Engineer: The target is the C-terminal domain-containing protein of chromosomal replication initiator DnaA from Tianweitania sediminis: MSQPAPPPAPVEVDAPPATRLPDRPKVTPIRTPAMATRQMIAEVAELYGCTFSEVVSDKRQRNIVDARHAAIRAVRTANPHMSLPEIGRIFNRDHSTIFHSLKQPVRAPRRRS

The starting design is a 90-residue minibinder: GRRRALRRAKRIAKRRFGPYLDPEEERELERAKSARELYRLARRAYRRLRRELRRYPRRSRRSPRYRELERAKERIRQDAAILQAVFPGE

This is the structural model for those sequences.
């Protein structure tokens, strides 16, 4: 008796048998580098109690400025080969502003303000 | 202050990469008392997913599941970078 025809997704679909993966439902994928970076900035903003729009804006409220510095650093850390002008375009700032932001001490989120 | 920031970071971690944690890692996430512990957890989950992705046969690397896991691995890498940027002294 020969082996049955190969099943649709045997490789256990997802992984070699010896390894266990999470069995959660799929997460909505992020398809483009720009969308992924935007989401990263939004996550940093959430930690500081503000929004993506505020981070990339000209607003100078303390928590927004702190979030902006942290977000710039997070983008640089996650993308070490991304140029300062490229980062600047994301934050609507020139590269010298990004350079100086990366020199600032990082301030953790303090309190909800 | 710092305590509330940590709780918020744990909530974000649960949302962003919690679905890809095994049960032991989920318990570690819940017990974490510092951003350093969250960072180490994120790095471990990243390495585990990288190992899993390496085990996929070449033809399976175009599958939706492989691509989903690769994007999850990238999401975890980004979250580790966020933790480093926001909590550098921890």
């Amino acid at each position: 008796m020969s082996q049955p025809a190969p099943p649709p997704a045997p490789v256990e679909v997802d992984a070699p048998p010896a390894t266990r993966l999470p069995d959660r439902p799929k997460v909505t994928p992020i398809r483009t580098p720009a969308m992924a970076t935007r989401q990263m900035i939004a996550e940093v903003a959430e930690l500081y109690g503000c929004t993506f729009s505020e981070v990339v804006s000209d607003k100078r409220q303390r928590n927004i400025v702190d979030a902006r510095h942290a977000a710039i650093r997070a983008v640089r850390t996650a993308n070490p080969h991304m140029s300062l002008p490229e980062i600047g375009r994301i934050f609507n700032r020139d590269h010298s502003t990004i350079f100086h932001s990366l020199k600032q001490p990082v301030r953790a989120p303090r309190r909800r303000s | 202050g710092r305590r509330r920031a940590l709780r918020r970071a744990k909530r974000i971690a649960k949302r962003r990469f919690g679905p890809y944690l095994d049960p032991e890692e989920e318990r570690e996430l819940e017990r974490a008392k510092s951003a350093r512990e969250l960072y180490r957890l994120a790095r471990r989950a990243y390495r585990r997913l990288r190992r899993e992705l390496r085990r996929y046969p070449r033809r399976s690397r175009r599958s939706p599941r492989y691509r989903e896991l690769e994007r999850a691995k990238e999401r975890i890498r980004q979250d580790a970078a966020i933790l480093q940027a926001v909590f550098p002294g921890e």

Where do they meet?

Analyst: Binder helix 1 lies against target E43, E46, L47 and P109, while helix 4 covers target M40, V44, Y48 and the stretch from R73 to A78. Every structure and binding change here is computed, not measured.

Engineer: Should P19A+S60L+R65E count as a gain-of-binding variant?

Analyst: No, predicted binding falls sharply. Binder P19 originally rests on target R24, S60 has no steady partner, and R65 grazes target V13 and L21. The variant has no reliable pose, so contacts cannot identify the cause. The starting design remains the current lead.

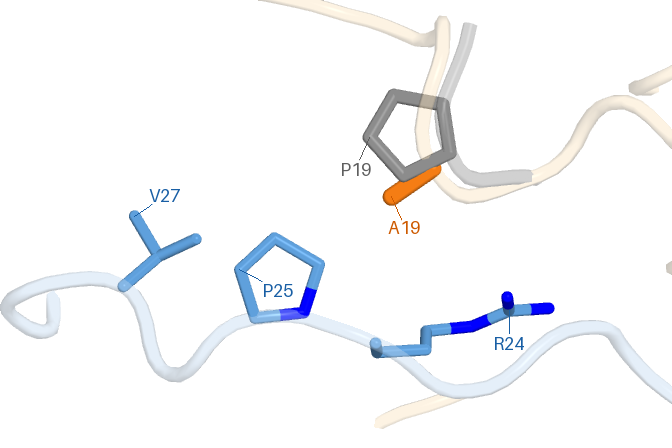
P19A near target R24, P25 and V27, with the old side chain gray, the new one orange and target residues blue. In every panel, a dashed line is a polar contact in that particular model; only those that persist from model to model count as bonds in the text.

Engineer: True or false: G1S+Y56W+R71A binds less tightly than the current lead.

Analyst: False; it is predicted to bind more tightly and becomes the current lead. Binder position 1 still skims target P109 to R111, and 56 still lacks a steady contact. Shortening R71 gives up packing on target P29, and the pose shifts. None of this clearly explains the gain.

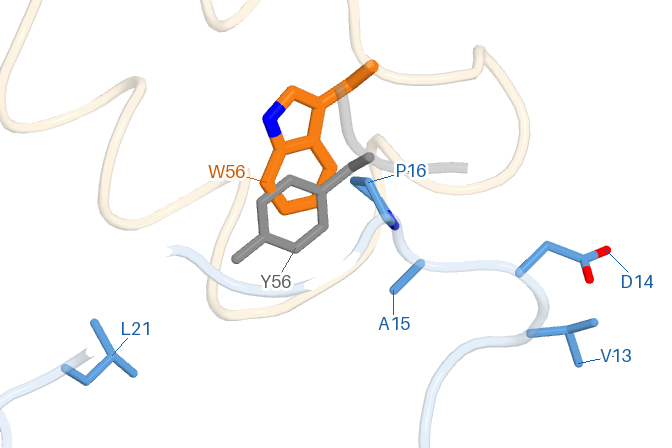
Y56W with target V13 to P16 and L21.

Engineer: Is the interaction likely to be reinforced by A5V+R65K+R77K?

Analyst: No, likely badly undermined. Binder V5 keeps alanine's contact with target P109, but K65 loses arginine's packing on target L21, and K77 loses the hydrogen bond to target A78's backbone. Lysine keeps the charge but is shorter and offers fewer hydrogen-bond donors, which may matter.

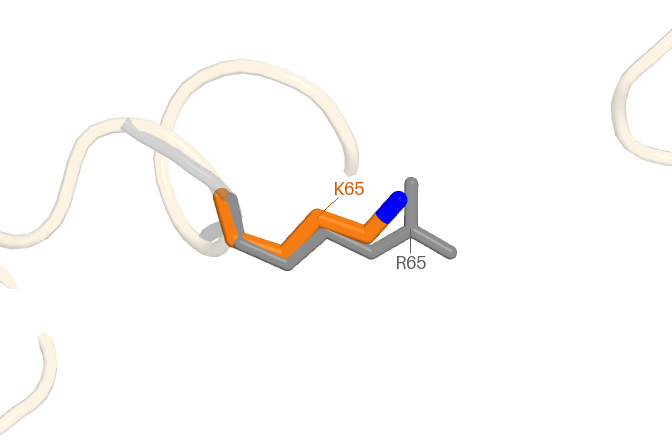
R65K, with the old binder laid onto the new pose and no target residue close enough to draw.

Engineer: Does W56M+S60K make the binder stick better?

Analyst: No, modelled binding stays roughly level, and the current lead stands. Neither binder position holds the target steadily before or after, which probably explains the tolerance.

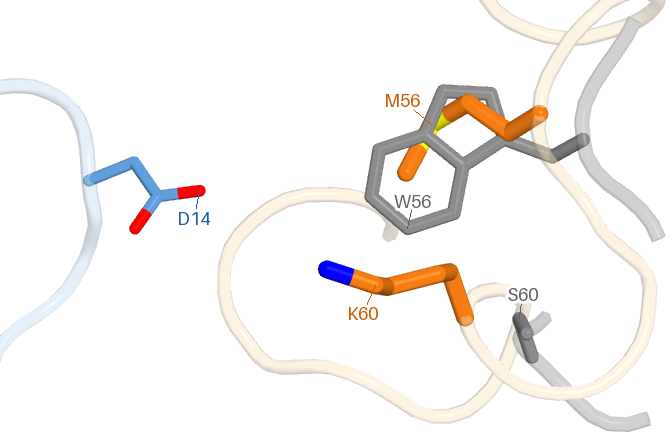
W56M+S60K near target D14, with the old binder laid onto the new pose.

Engineer: Would A5W+S60F gain binding?

Analyst: No, a large loss is predicted. Binder W5 still meets target P109, and F60 now packs against target D14 and A15, but the pose shifts and binder I12 and I82 both leave target E43. Bulk at the edges may displace the central helices.

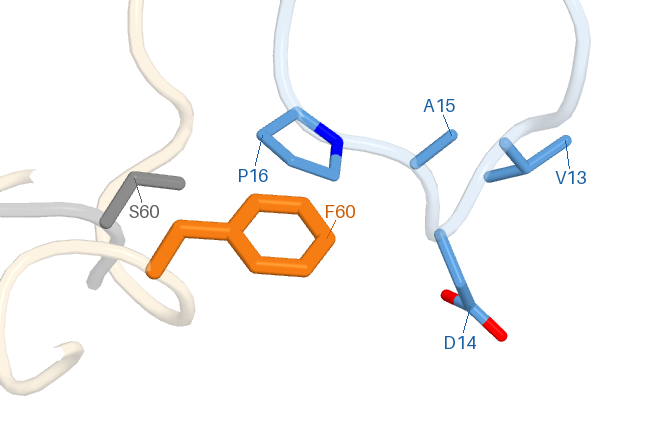
S60F with target V13 to P16.

Engineer: True or false: R8L+R11K+P57L weakens binding.

Analyst: True, and greatly, in the prediction. Binder R8 packs on target L47 and hydrogen-bonds to its backbone. Leucine's side chain cannot form that bond and moves to target P109. K11 and L57 lose only faint contacts, while binder I12 leaves target E43 and E46, suggesting that helix 1 loses its seating.

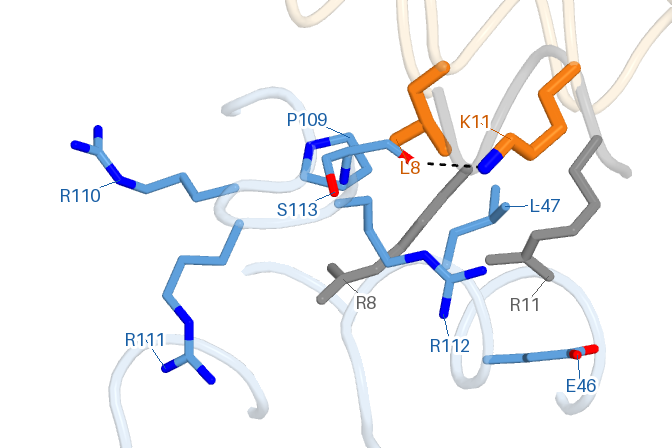
R8L+R11K with target E46, L47 and P109 to S113.

Engineer: Is R8I+S60L+E68D likely to reinforce the interaction?

Analyst: No, it likely undermines it. Binder I8 keeps the packing on target L47 but loses the hydrogen bond, and I12 again leaves target E43 and E46. Contacts at binder 60 and 68 hardly change. A hydrophobic side chain alone seems insufficient at position 8.

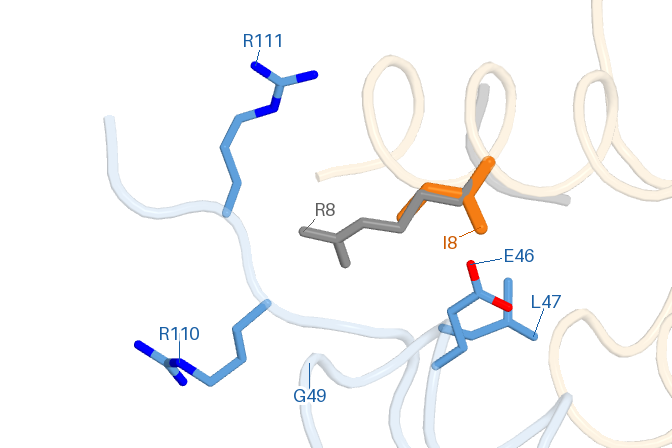
R8I with target E46, L47, G49, R110 and R111.

Engineer: Does R62V+Q78L improve the grip?

Analyst: No, predicted binding worsens. Binder position 62 has no steady contact either way. L78 still packs on target M40 but lacks glutamine's hydrogen bond to target A36's backbone, and binder R8 moves from target L47 to P109. Position 78 may need a polar tip.

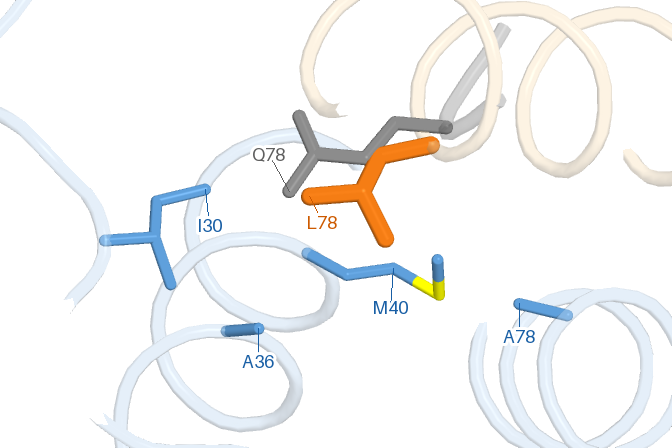
Q78L with target I30, A36, M40 and A78, the old binder laid onto the new pose.

Engineer: Should D22T+A85L be considered a gain-of-binding variant?

Analyst: Yes, it gains predicted binding and becomes the current lead. Binder L85 keeps alanine's contacts with target R73 and A74 and also reaches target V106, while binder V86 picks up target L47. The extra hydrophobic packing may help in this pose, though T22, which has no steady contact, cannot be ruled out.

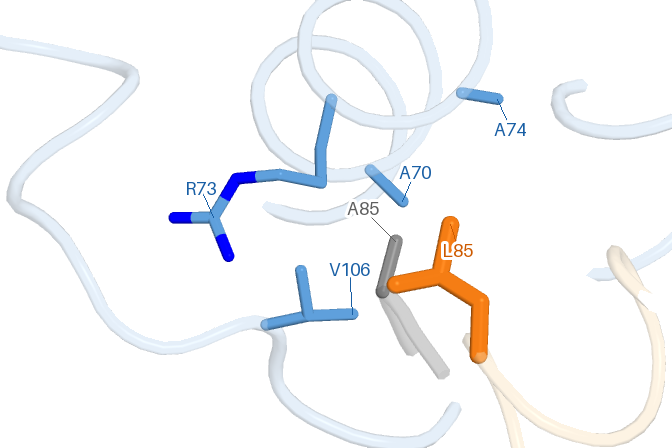
A85L with target A70, R73, A74 and V106.

Engineer: True or false: I12K+V86L binds less tightly.

Analyst: True, far less tightly by prediction. Binder K12 forms a salt bridge with target E43 but gives up isoleucine's packing on target E43, E46 and L47. L86 keeps target P109 while losing L47 and Y48. Both swaps uncover L47, and a charge pair apparently cannot make up for the lost packing.

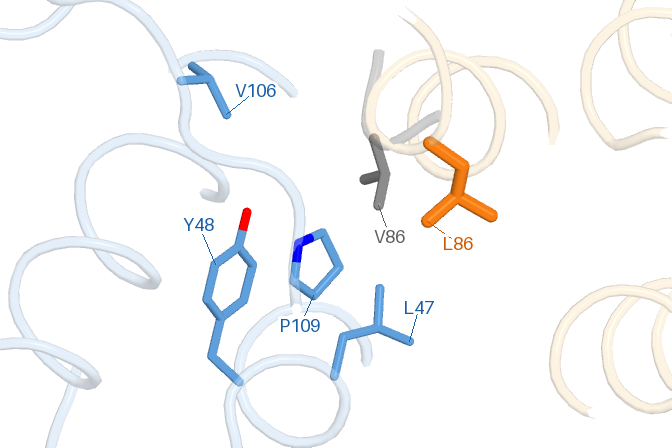
V86L with target L47, Y48, V106 and P109.

Engineer: Is the interaction likely to be strengthened by R2S+R8K+R43L?

Analyst: No, likely severely weakened. In the current lead, binder R8 hydrogen-bonds to the backbone of target E46 and L47, while binder R2 and R43 have no steady partners. The variant yields no dependable pose, so no single swap can be blamed.

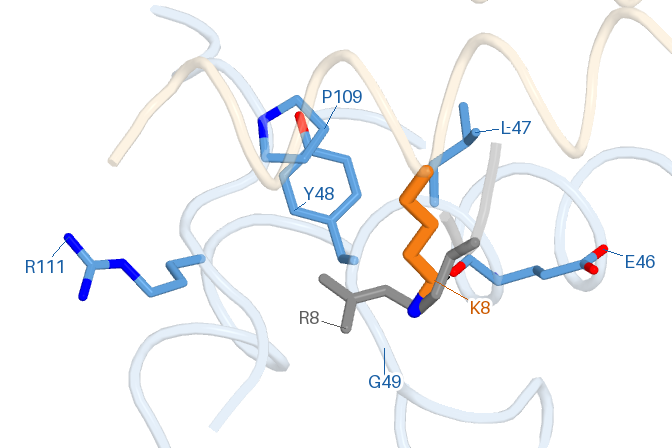
R8K with target E46 to G49, P109 and R111.

Engineer: Does R11K+I12D+A71L make it stick better?

Analyst: No, computed binding is much worse. Binder K11 loses arginine's salt bridge to target E46, and D12 puts a negative charge beside that glutamate while losing target E43 and L47. Repulsion and lost packing plausibly outweigh binder L71's new contact with target P29.

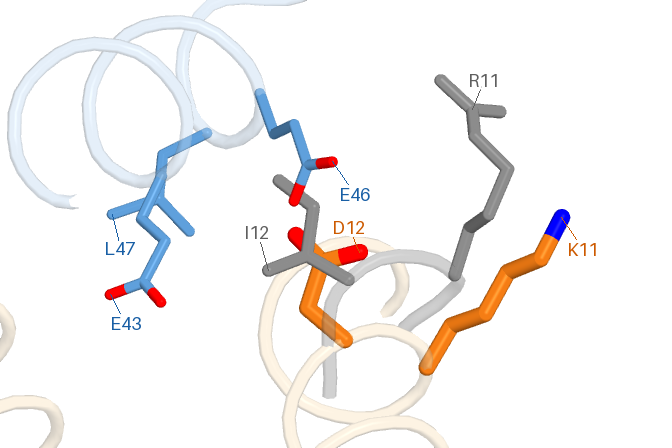
I12D+R11K with target E43, E46 and L47.

Engineer: Is S1G+D79F a gain-of-binding variant?

Analyst: Yes, predicted binding improves, making it the current lead. Binder position 1 only brushes target R110 and R111 in either form. Binder D79 sits near target E43, whereas F79 makes no steady contact, so relief of charge repulsion is a likelier explanation than aromatic packing.

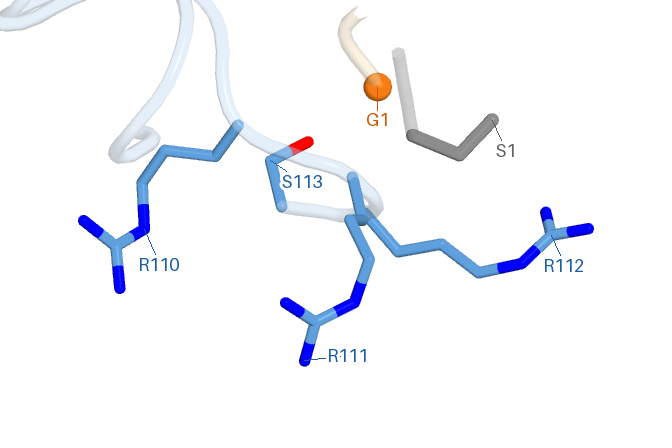
S1G with target R110 to S113.

Engineer: True or false: L21G+T22W+R75I loosens binding.

Analyst: True, the prediction is weaker. Binder G21 and W22 only graze target R20, and I75 trades arginine's light contacts with target V27 to P29 for packing on target I30. The contacts leave the loss unexplained, though glycine could make the binder's loop floppier.

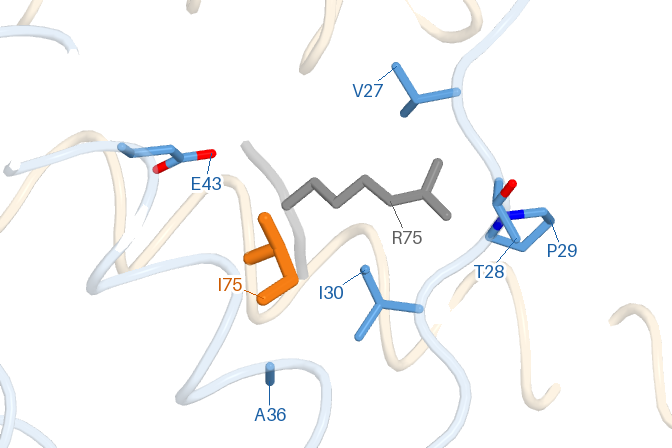
R75I with target V27 to I30, A36 and E43.

Engineer: Is R8K+Q78E+L85A likely to reinforce the interaction?

Analyst: Yes, likely reinforced, and it becomes the current lead. Binder E78 keeps the packing on target M40 and adds a salt bridge to target R31. K8 still packs on target L47, with its backbone hydrogen bond now to target E46, and A85 gives up target V106. The new charge pair may drive the gain, but it isn't isolated. Evidently lysine can serve at 8, and leucine is not essential at 85.

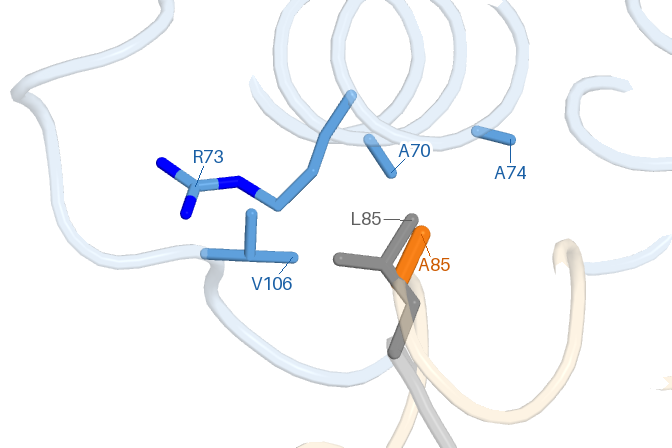
L85A with target A70, R73, A74 and V106.

Engineer: Does E52A+A81L help it stick?

Analyst: No, predicted binding stays about the same, so it is not kept. Binder position 52 moves from target A18 to T19, and L81 covers target T77 and A78 just as alanine does. The larger side chain seems to fit without finding new partners.

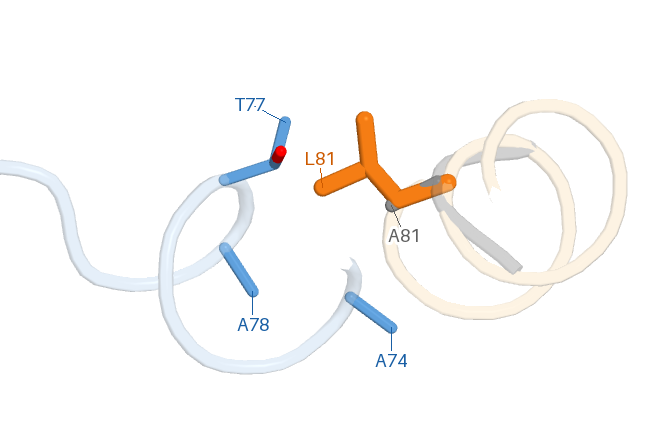
A81L with target A74, T77 and A78.

Engineer: Which design comes out best?

Analyst: The one from the R8K+Q78E+L85A step, with a confidently modelled interface and far better predicted binding than the start. Its net swaps are R8K+D22T+Y56W+R71A+Q78E+D79F, giving: GRRRALRKAKRIAKRRFGPYLTPEEERELERAKSARELYRLARRAYRRLRRELRRWPRRSRRSPRYRELEAAKERIREFAAILQAVFPGE

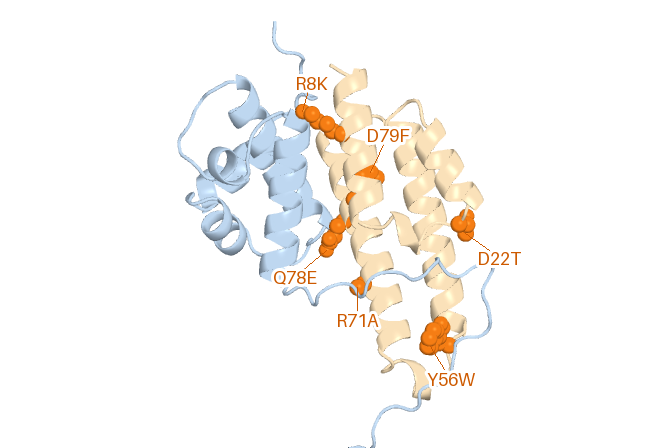
The final complex, with the target pale blue, the binder pale orange and side chains that differ from the start as orange spheres.

Engineer: What does this target want from a binder?

Analyst: The predictions favor a hydrophobic center bordered by complementary charges. Binder I12 and V86 cover target L47, I82 covers target M40 and V44, and A5 and F87 meet target P109. Alanine suffices at binder 81 and 85, with leucine tolerated.

Around that center, they favor arginine or lysine at binder 8 to hydrogen-bond to the target backbone, arginines at 11, 15 and 16 facing target E43 and E46, R77 reaching target A78's backbone, and glutamate at 78 opposite target R31.

Since the swaps come in groups, the cautions are inferences: avoid charge at binder 12, an acid at 79, purely hydrophobic side chains at 8 or 78, and extra bulk at 5 or 86.